# Editing a minibinder against ketohydroxyglutarate aldolase

A surface that mixes hydrophobic side chains with acidic ones poses a chemical problem: a binder must cover the oily patches without stripping water from charges it cannot pair. The site on this target, ketohydroxyglutarate aldolase from Pseudonocardiaceae, presented such a mixture. All structures and binding effects described here were predicted by computation, and none was measured.

The target sequence, possibly a single domain: MTHRILVTLDDTGLSHLDKVVADLREAGMRIEQVIEPVGTITGSAPEEALAAVQEVEGVDYVEPEQAPYQLPDPDSDIQ

The starting binder, a helical protein of 78 residues: GLSLEEKKEKLLKNLREIFKEAHRNYGFSAQNALEITKYFLKNPDLEEAIYFALNKFEENGLYELMEEVYEIFIEILQ

Backbone model:
């Protein structure tokens, strides 16, 4: 079973981003986006890999992707 | 002045520190932080993006942190 996840990095992980990305892949994570300014990596991992993903050095915490609310379109008027 | 891209980067770096405190002390999710971040990355209007962030904090009851977000807004959008 594959879970969509959000990985949040601590300051150490953000300082060594390329290494963390490589370690997450080795742990079994398929990486979709790396958002460096805030230290978030999105993607997916099989259930059996979730523990290894959380143990990667530089990972602060891992959250499952929640049921999405639609983000407001930037072209729409947000009141 | 700073370019739009420089303002976005500076804003997101400051917001990251607030996101960490919000998660640690109030349980503010990485999903919420990601939604704010994506909105900033897509939206050329930084004022709208900051109001989006403020609304997310208000919806989650993070009233104390809204002042910190507002101060970032003032500093960056001068």
């Amino acid at each position: 079973m594959t879970h969509r996840i959000l990985v949040t990095l601590d300051d150490t992980g953000l300082s060594h981003l390329d290494k963390v990305v490589a370690d997450l892949r080795e742990a079994g994570m398929r990486i979709e986006q790396v958002i460096e300014p805030v230290g978030t990596i999105t993607g997916s991992a099989p259930e059996e890999a979730l523990a290894a993903v959380q143990e990667v050095e530089g990972v602060d915490y891992v959250e499952p992707e929640q049921a999405p609310y639609q983000l407001p379109d930037p072209d729409s008027d947000i009141q | 002045g700073l370019s739009l891209e420089e303002k976005k980067e500076k804003l997101l770096k400051n917001l990251r520190e607030i996101f960490k405190e919000a998660h640690r002390n109030y349980g503010f999710s990485a999903q919420n932080a990601l939604e704010i971040t994506k909105y900033f990355l897509k939206n050329p209007d930084l004022e709208e993006a900051i109001y989006f962030a403020l609304n997310k904090f208000e919806e989650n009851g993070l009233y104390e942190l809204m002042e910190e977000v507002y101060e970032i807004f003032i500093e960056i959008l001068q």

Each round edited the best design so far, called the incumbent.

## Round 1: R16H, F19W, H23Q, A30L

These edits made predicted binding much weaker, and no reliable pose emerged. Binder Arg16, on helix 1, had paired with target Asp11 and hydrogen-bonded to the target backbone. Histidine, shorter and mostly neutral, probably could not do both, though any of the edits may have contributed.

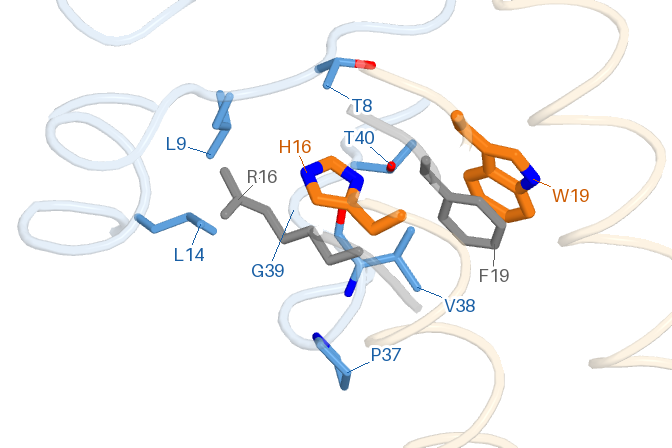
R16H and F19W near target Leu9, Leu14 and Val38, with old side chains gray, new ones orange and target residues blue. Dashes in these pictures mark polar contacts in a single prediction; the text goes by what most predictions agree on, which may be fewer bonds.

## Round 2: E17T, K42N

Predicted binding became much stronger, and both edits were carried forward. Binder Glu17 had sat near target Asp11, so neutral threonine plausibly relieved repulsion, although its effect was not isolated. Position 42 made no steady contact before or after. Elsewhere, binder His23 gained a hydrogen bond to target Glu63.

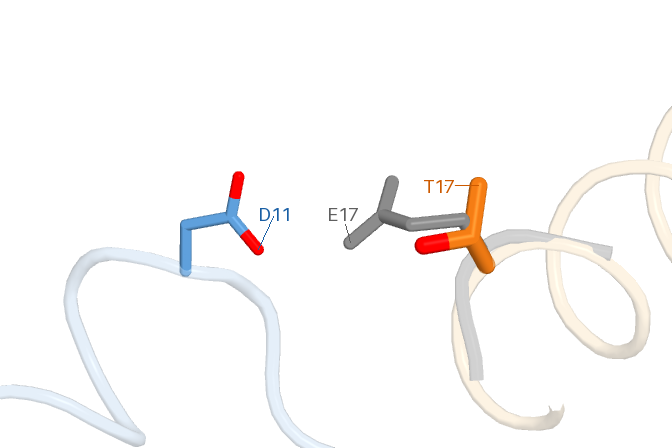
E17T beside target Asp11.

## Round 3: L12I, R16Y, F19P, A30E

This set gave far weaker predicted binding and no dependable pose. Tyrosine lacked arginine's charge, proline may have disrupted helix 1, and glutamate put an acid where binder Ala30 had touched target Glu63.

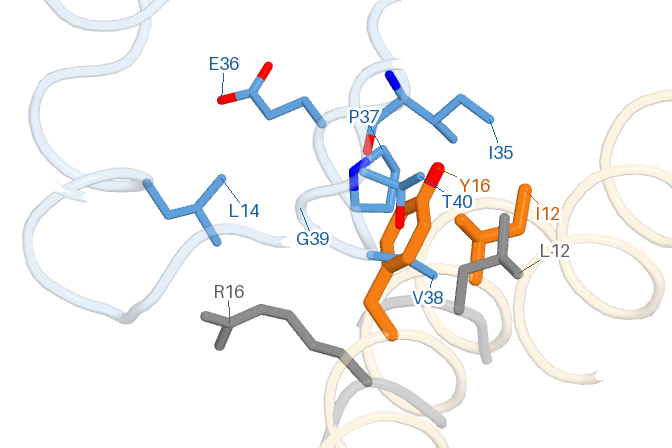
R16Y and L12I, laid onto the earlier pose, near target Leu14, Pro37 and Val38.

## Round 4: E9I, N14Q, Y39A, Y63E

With stronger predicted binding, this variant became the incumbent. Binder Ile9 rested against target Pro37 as glutamate had, perhaps suiting that nonpolar ring better. The other three positions made no steady target contact, so the contacts left the gain largely unexplained.

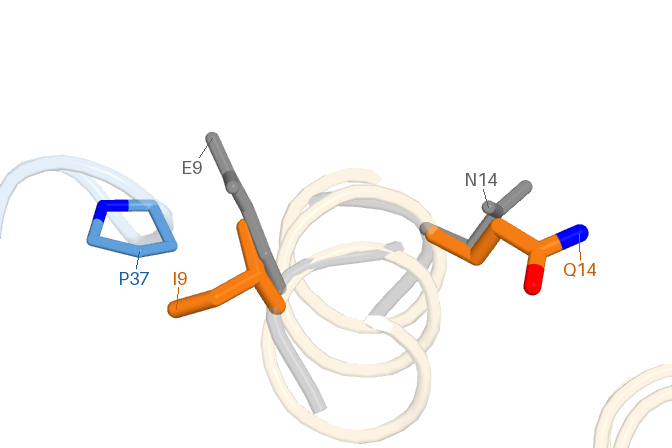
E9I and N14Q with target Pro37.

## Round 5: K13R, H23R, R24K, N42K

Predicted binding was much weaker, and the pose shifted. Binder Arg13 gained a salt bridge to target Glu36, but Arg23 lost histidine's hydrogen bond to target Glu63. Geometry may have mattered more there than added charge. Positions 24 and 42 made no steady contact.

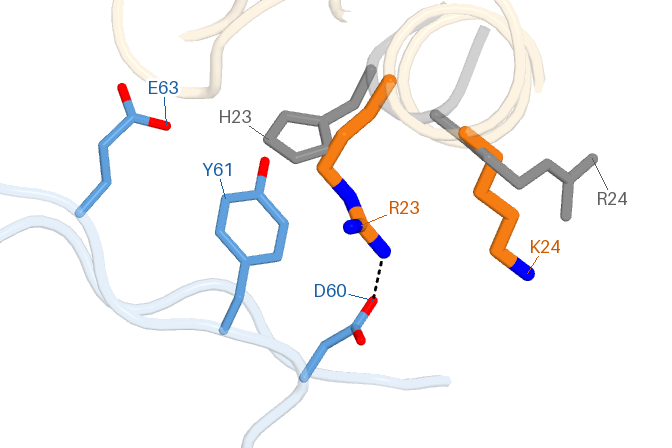
H23R and R24K with target Asp60, Tyr61 and Glu63.

## Round 6: R16T, H23R, A30K, L34F

The outcome was far weaker predicted binding, with no trustworthy pose. Threonine could not form the salt bridge to target Asp11, and the larger side chains at binder positions 30 and 34, on helix 2, may have crowded target Leu6.

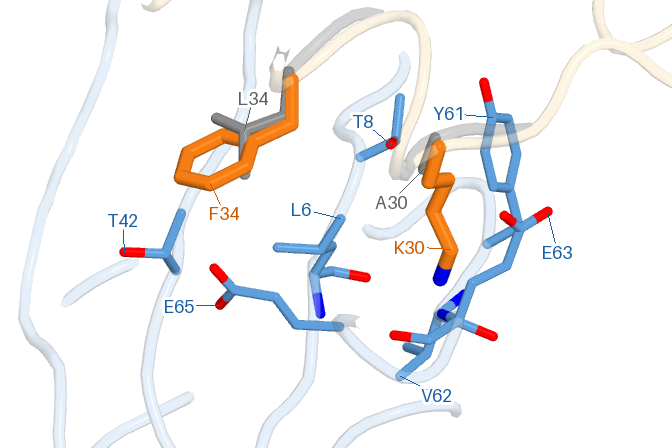
L34F and A30K, laid onto the earlier pose, near target Leu6, Thr42 and Glu63.

## Round 7: L12G, F19M

This pair left predicted binding much weaker. Binder Leu12 had covered target Pro37 and Val38, and binder Phe19 had also met that valine. Their replacements only grazed the patch, suggesting lost hydrophobic burial. Glycine may also have loosened helix 1.

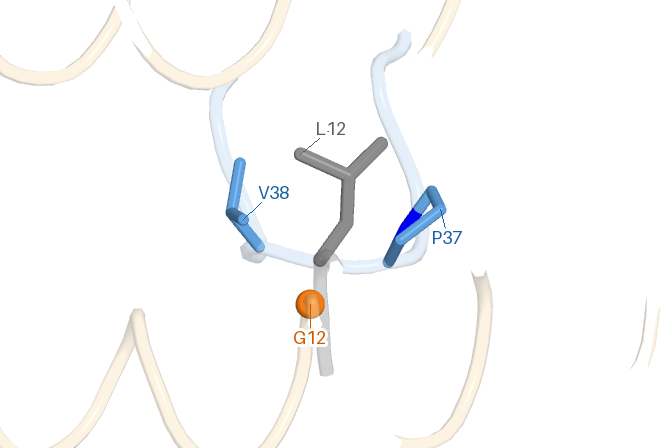
L12G beside target Pro37 and Val38.

## Round 8: L12K, F19R

Predicted binding fell sharply, and the binder could not be placed reliably. Both edits put charges where nonpolar side chains had met target Val38, probably making burial costly.

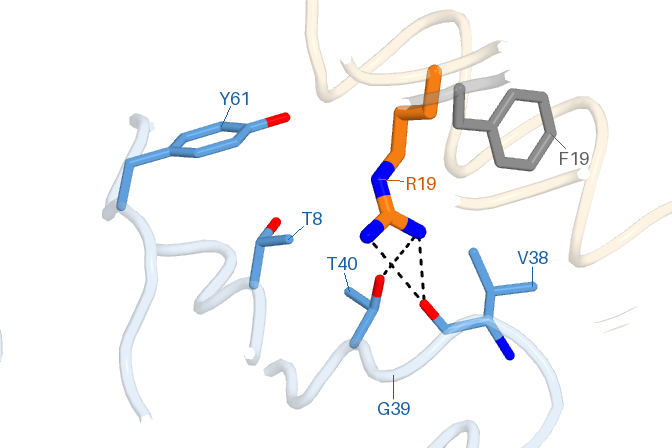
F19R near target Val38, Thr40 and Tyr61.

## Round 9: K13I, F19Y, L34H, T37Y

Binding was predicted to be much weaker, and the pose was uncertain. Binder Tyr19 and His34 added polar groups at former packing positions, while Tyr37 may have been too bulky for threonine's place against target Ile35 and Val38.

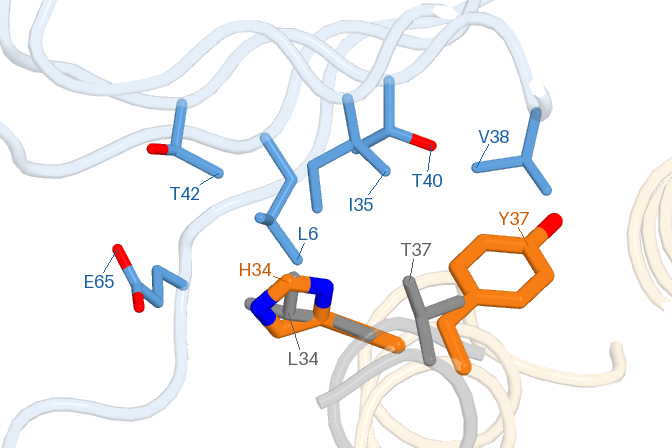
L34H and T37Y near target Leu6, Ile35 and Val38.

## Round 10: R16E, H23L, L34K, L41V

These changes greatly weakened predicted binding and left no credible pose. Binder Glu16 would likely repel target Asp11, Leu23 could not keep the hydrogen bond to target Glu63, and Lys34 brought charge toward target Leu6.

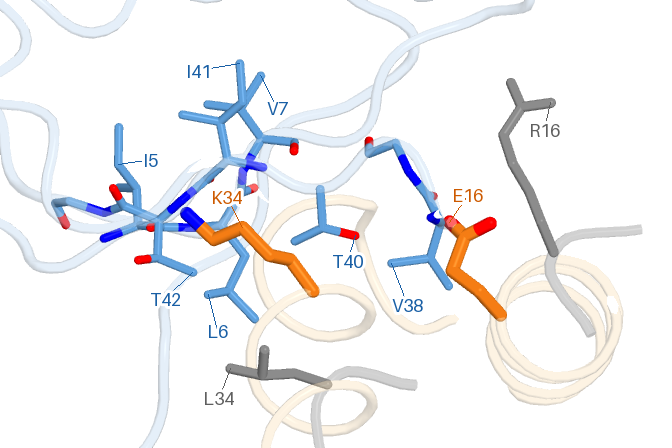
R16E and L34K, laid onto the earlier pose, near target Leu6, Val38 and Thr42.

## Round 11: L12W, R16Y

Much weaker predicted binding followed, again without a reliable pose. Two large rings may have fitted poorly around target Val38, and tyrosine offered no charge to pair with target Asp11.

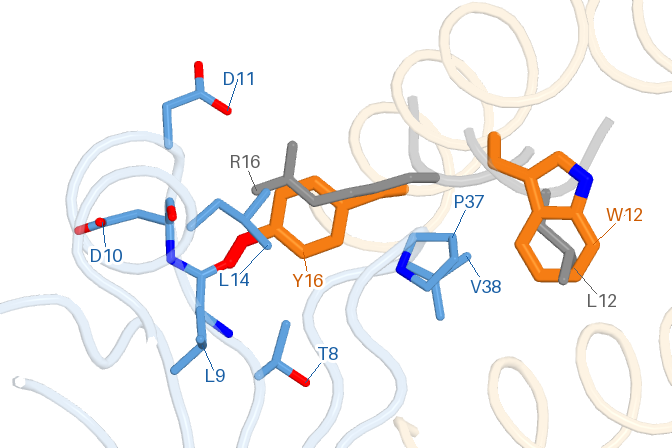
R16Y and L12W near target Asp11, Pro37 and Val38.

## Round 12: K13R, A33K, T37S, L54V

Predicted binding grew stronger, and all four edits entered the incumbent. Where alanine had made no steady contact, binder Lys33 reached from helix 2 to target Val38, lying against it and hydrogen-bonding to its backbone and to target Thr40. Binder Arg13 paired with target Glu36, Ser37 retained contact with target Ile35 but not Val38, and Val54 lay outside the interface. The new polar contacts plausibly helped, but no edit was isolated.

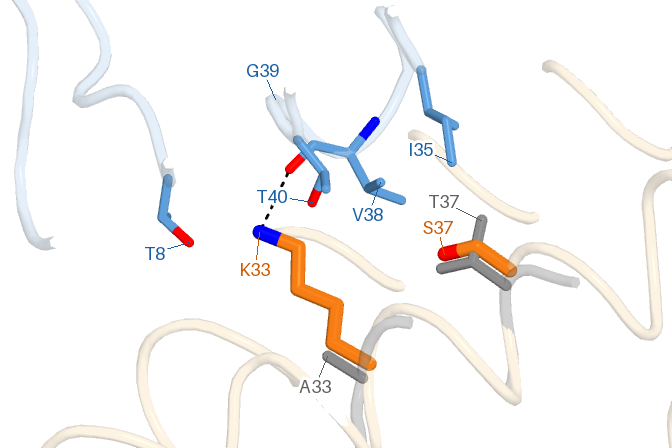
A33K and T37S near target Ile35, Val38 and Thr40.

## Round 13: R16Q, H23F, S29R, Q31A

This variant had far weaker predicted binding. Binder Gln16 bonded to the target backbone but lacked the salt bridge to target Asp11. Binder Phe23 and Ala31 lost hydrogen bonds to target Glu63 and Gln66, respectively, while binder Arg29 made only glancing contact. Together, the polar losses probably explained the decline.

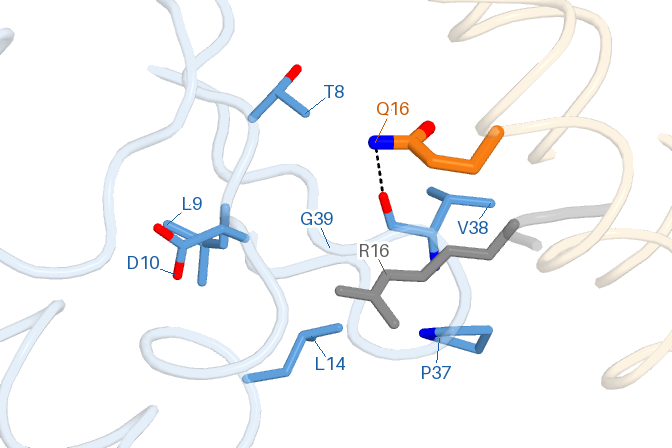
R16Q near target Leu9, Leu14 and Val38.

## Round 14: R16K, K20R, Q31E, S37N

Predicted binding was much weaker, with no convincing pose. Binder positions 16 and 20 stayed positive, but lysine may not have reproduced Arg16's branched hydrogen bonding. Binder Glu31 also added an acid near an acidic stretch of the target.

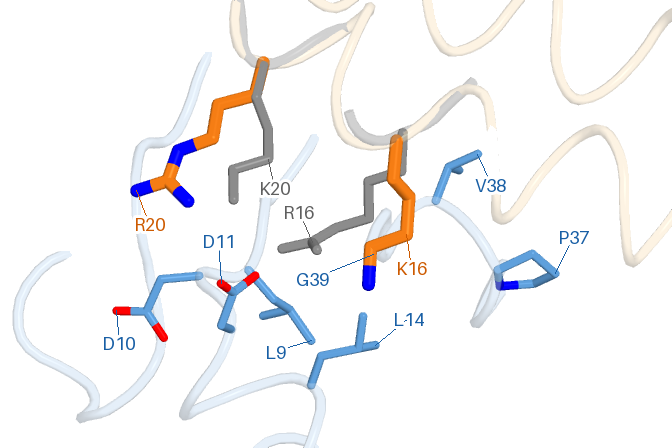
R16K and K20R, laid onto the earlier pose, near target Leu9, Asp10 and Asp11.

## Round 15: K20R, K33E, L34Y, L41A

The combination weakened predicted binding. Binder Arg20 switched its salt bridge from target Asp11 to Asp60, and binder Glu33 traded target Val38 and Thr40 for Tyr61. Binder Tyr34 gained a hydrogen bond to target Gln33, while binder Ala41 gave up a marginal contact. The new interactions apparently did not repay the losses.

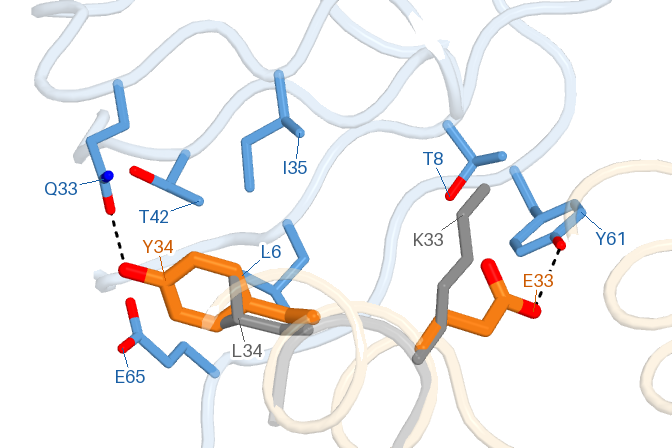
L34Y and K33E near target Leu6, Gln33 and Tyr61.

## Round 16: L12M, K38R

Predicted binding was essentially unchanged, so the incumbent stayed. Binder Met12 covered target Pro37 and Val38, preserving nonpolar contact. Binder Arg38 gained a hydrogen bond to target Gln33 and a salt bridge to target Glu65, yet these extra contacts brought no clear net benefit.

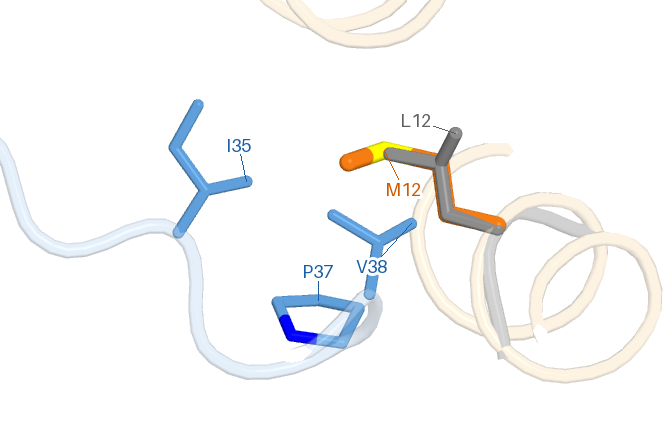
L12M near target Ile35, Pro37 and Val38.

## Round 17: K20R, K33L

These two edits made predicted binding far weaker. Binder Arg20 paired with both target Asp11 and Asp60, while binder Leu33 still touched target Val38 but lost lysine's hydrogen bonds. Binder Phe19 also left that valine, and binder His23 lost its bond to target Glu63. These losses probably outweighed the extra salt bridge, though either edit could have been responsible.

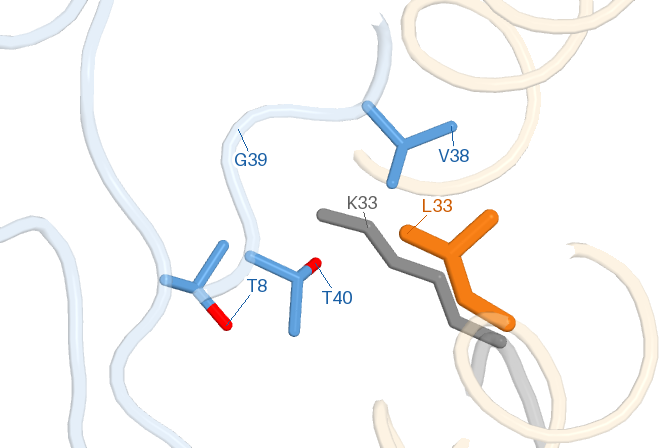
K33L near target Val38 and Thr40.

## The final design

The best design came from round 12, with much stronger predicted binding than the start. It carried E9I, K13R, N14Q, E17T, A33K, T37S, Y39A, K42N, L54V and Y63E.

Its sequence: GLSLEEKKIKLLRQLRTIFKEAHRNYGFSAQNKLEISKAFLNNPDLEEAIYFAVNKFEENGLEELMEEVYEIFIEILQ

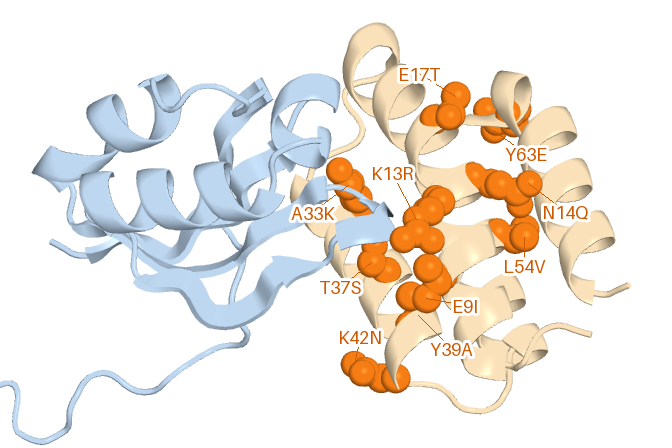
The final complex, with the target pale blue, the binder pale orange and side chains that differ from the start as orange spheres.

## What this target wanted from a binder

The predictions favored nonpolar cover for target Pro37 and Val38, supplied by binder Ile9, Leu12 and Phe19, with methionine apparently tolerated at position 12. Small Ala30 and aliphatic Leu34 on the binder covered target Leu6.

Around these patches, the favored binder paired Arg16 and Lys20 with target Asp11, and Arg13 with target Glu36, while keeping position 17 neutral. Binder His23, Gln31 and Lys33 supplied hydrogen bonds. Because edits came in groups, these individual roles remained inferences.

The predictions argued against replacing binder Arg16, placing acids near target Asp11, enlarging binder Ala30, or putting charges at binder positions 12 and 19. They also favored keeping existing packing and hydrogen bonds over trading them for an extra salt bridge.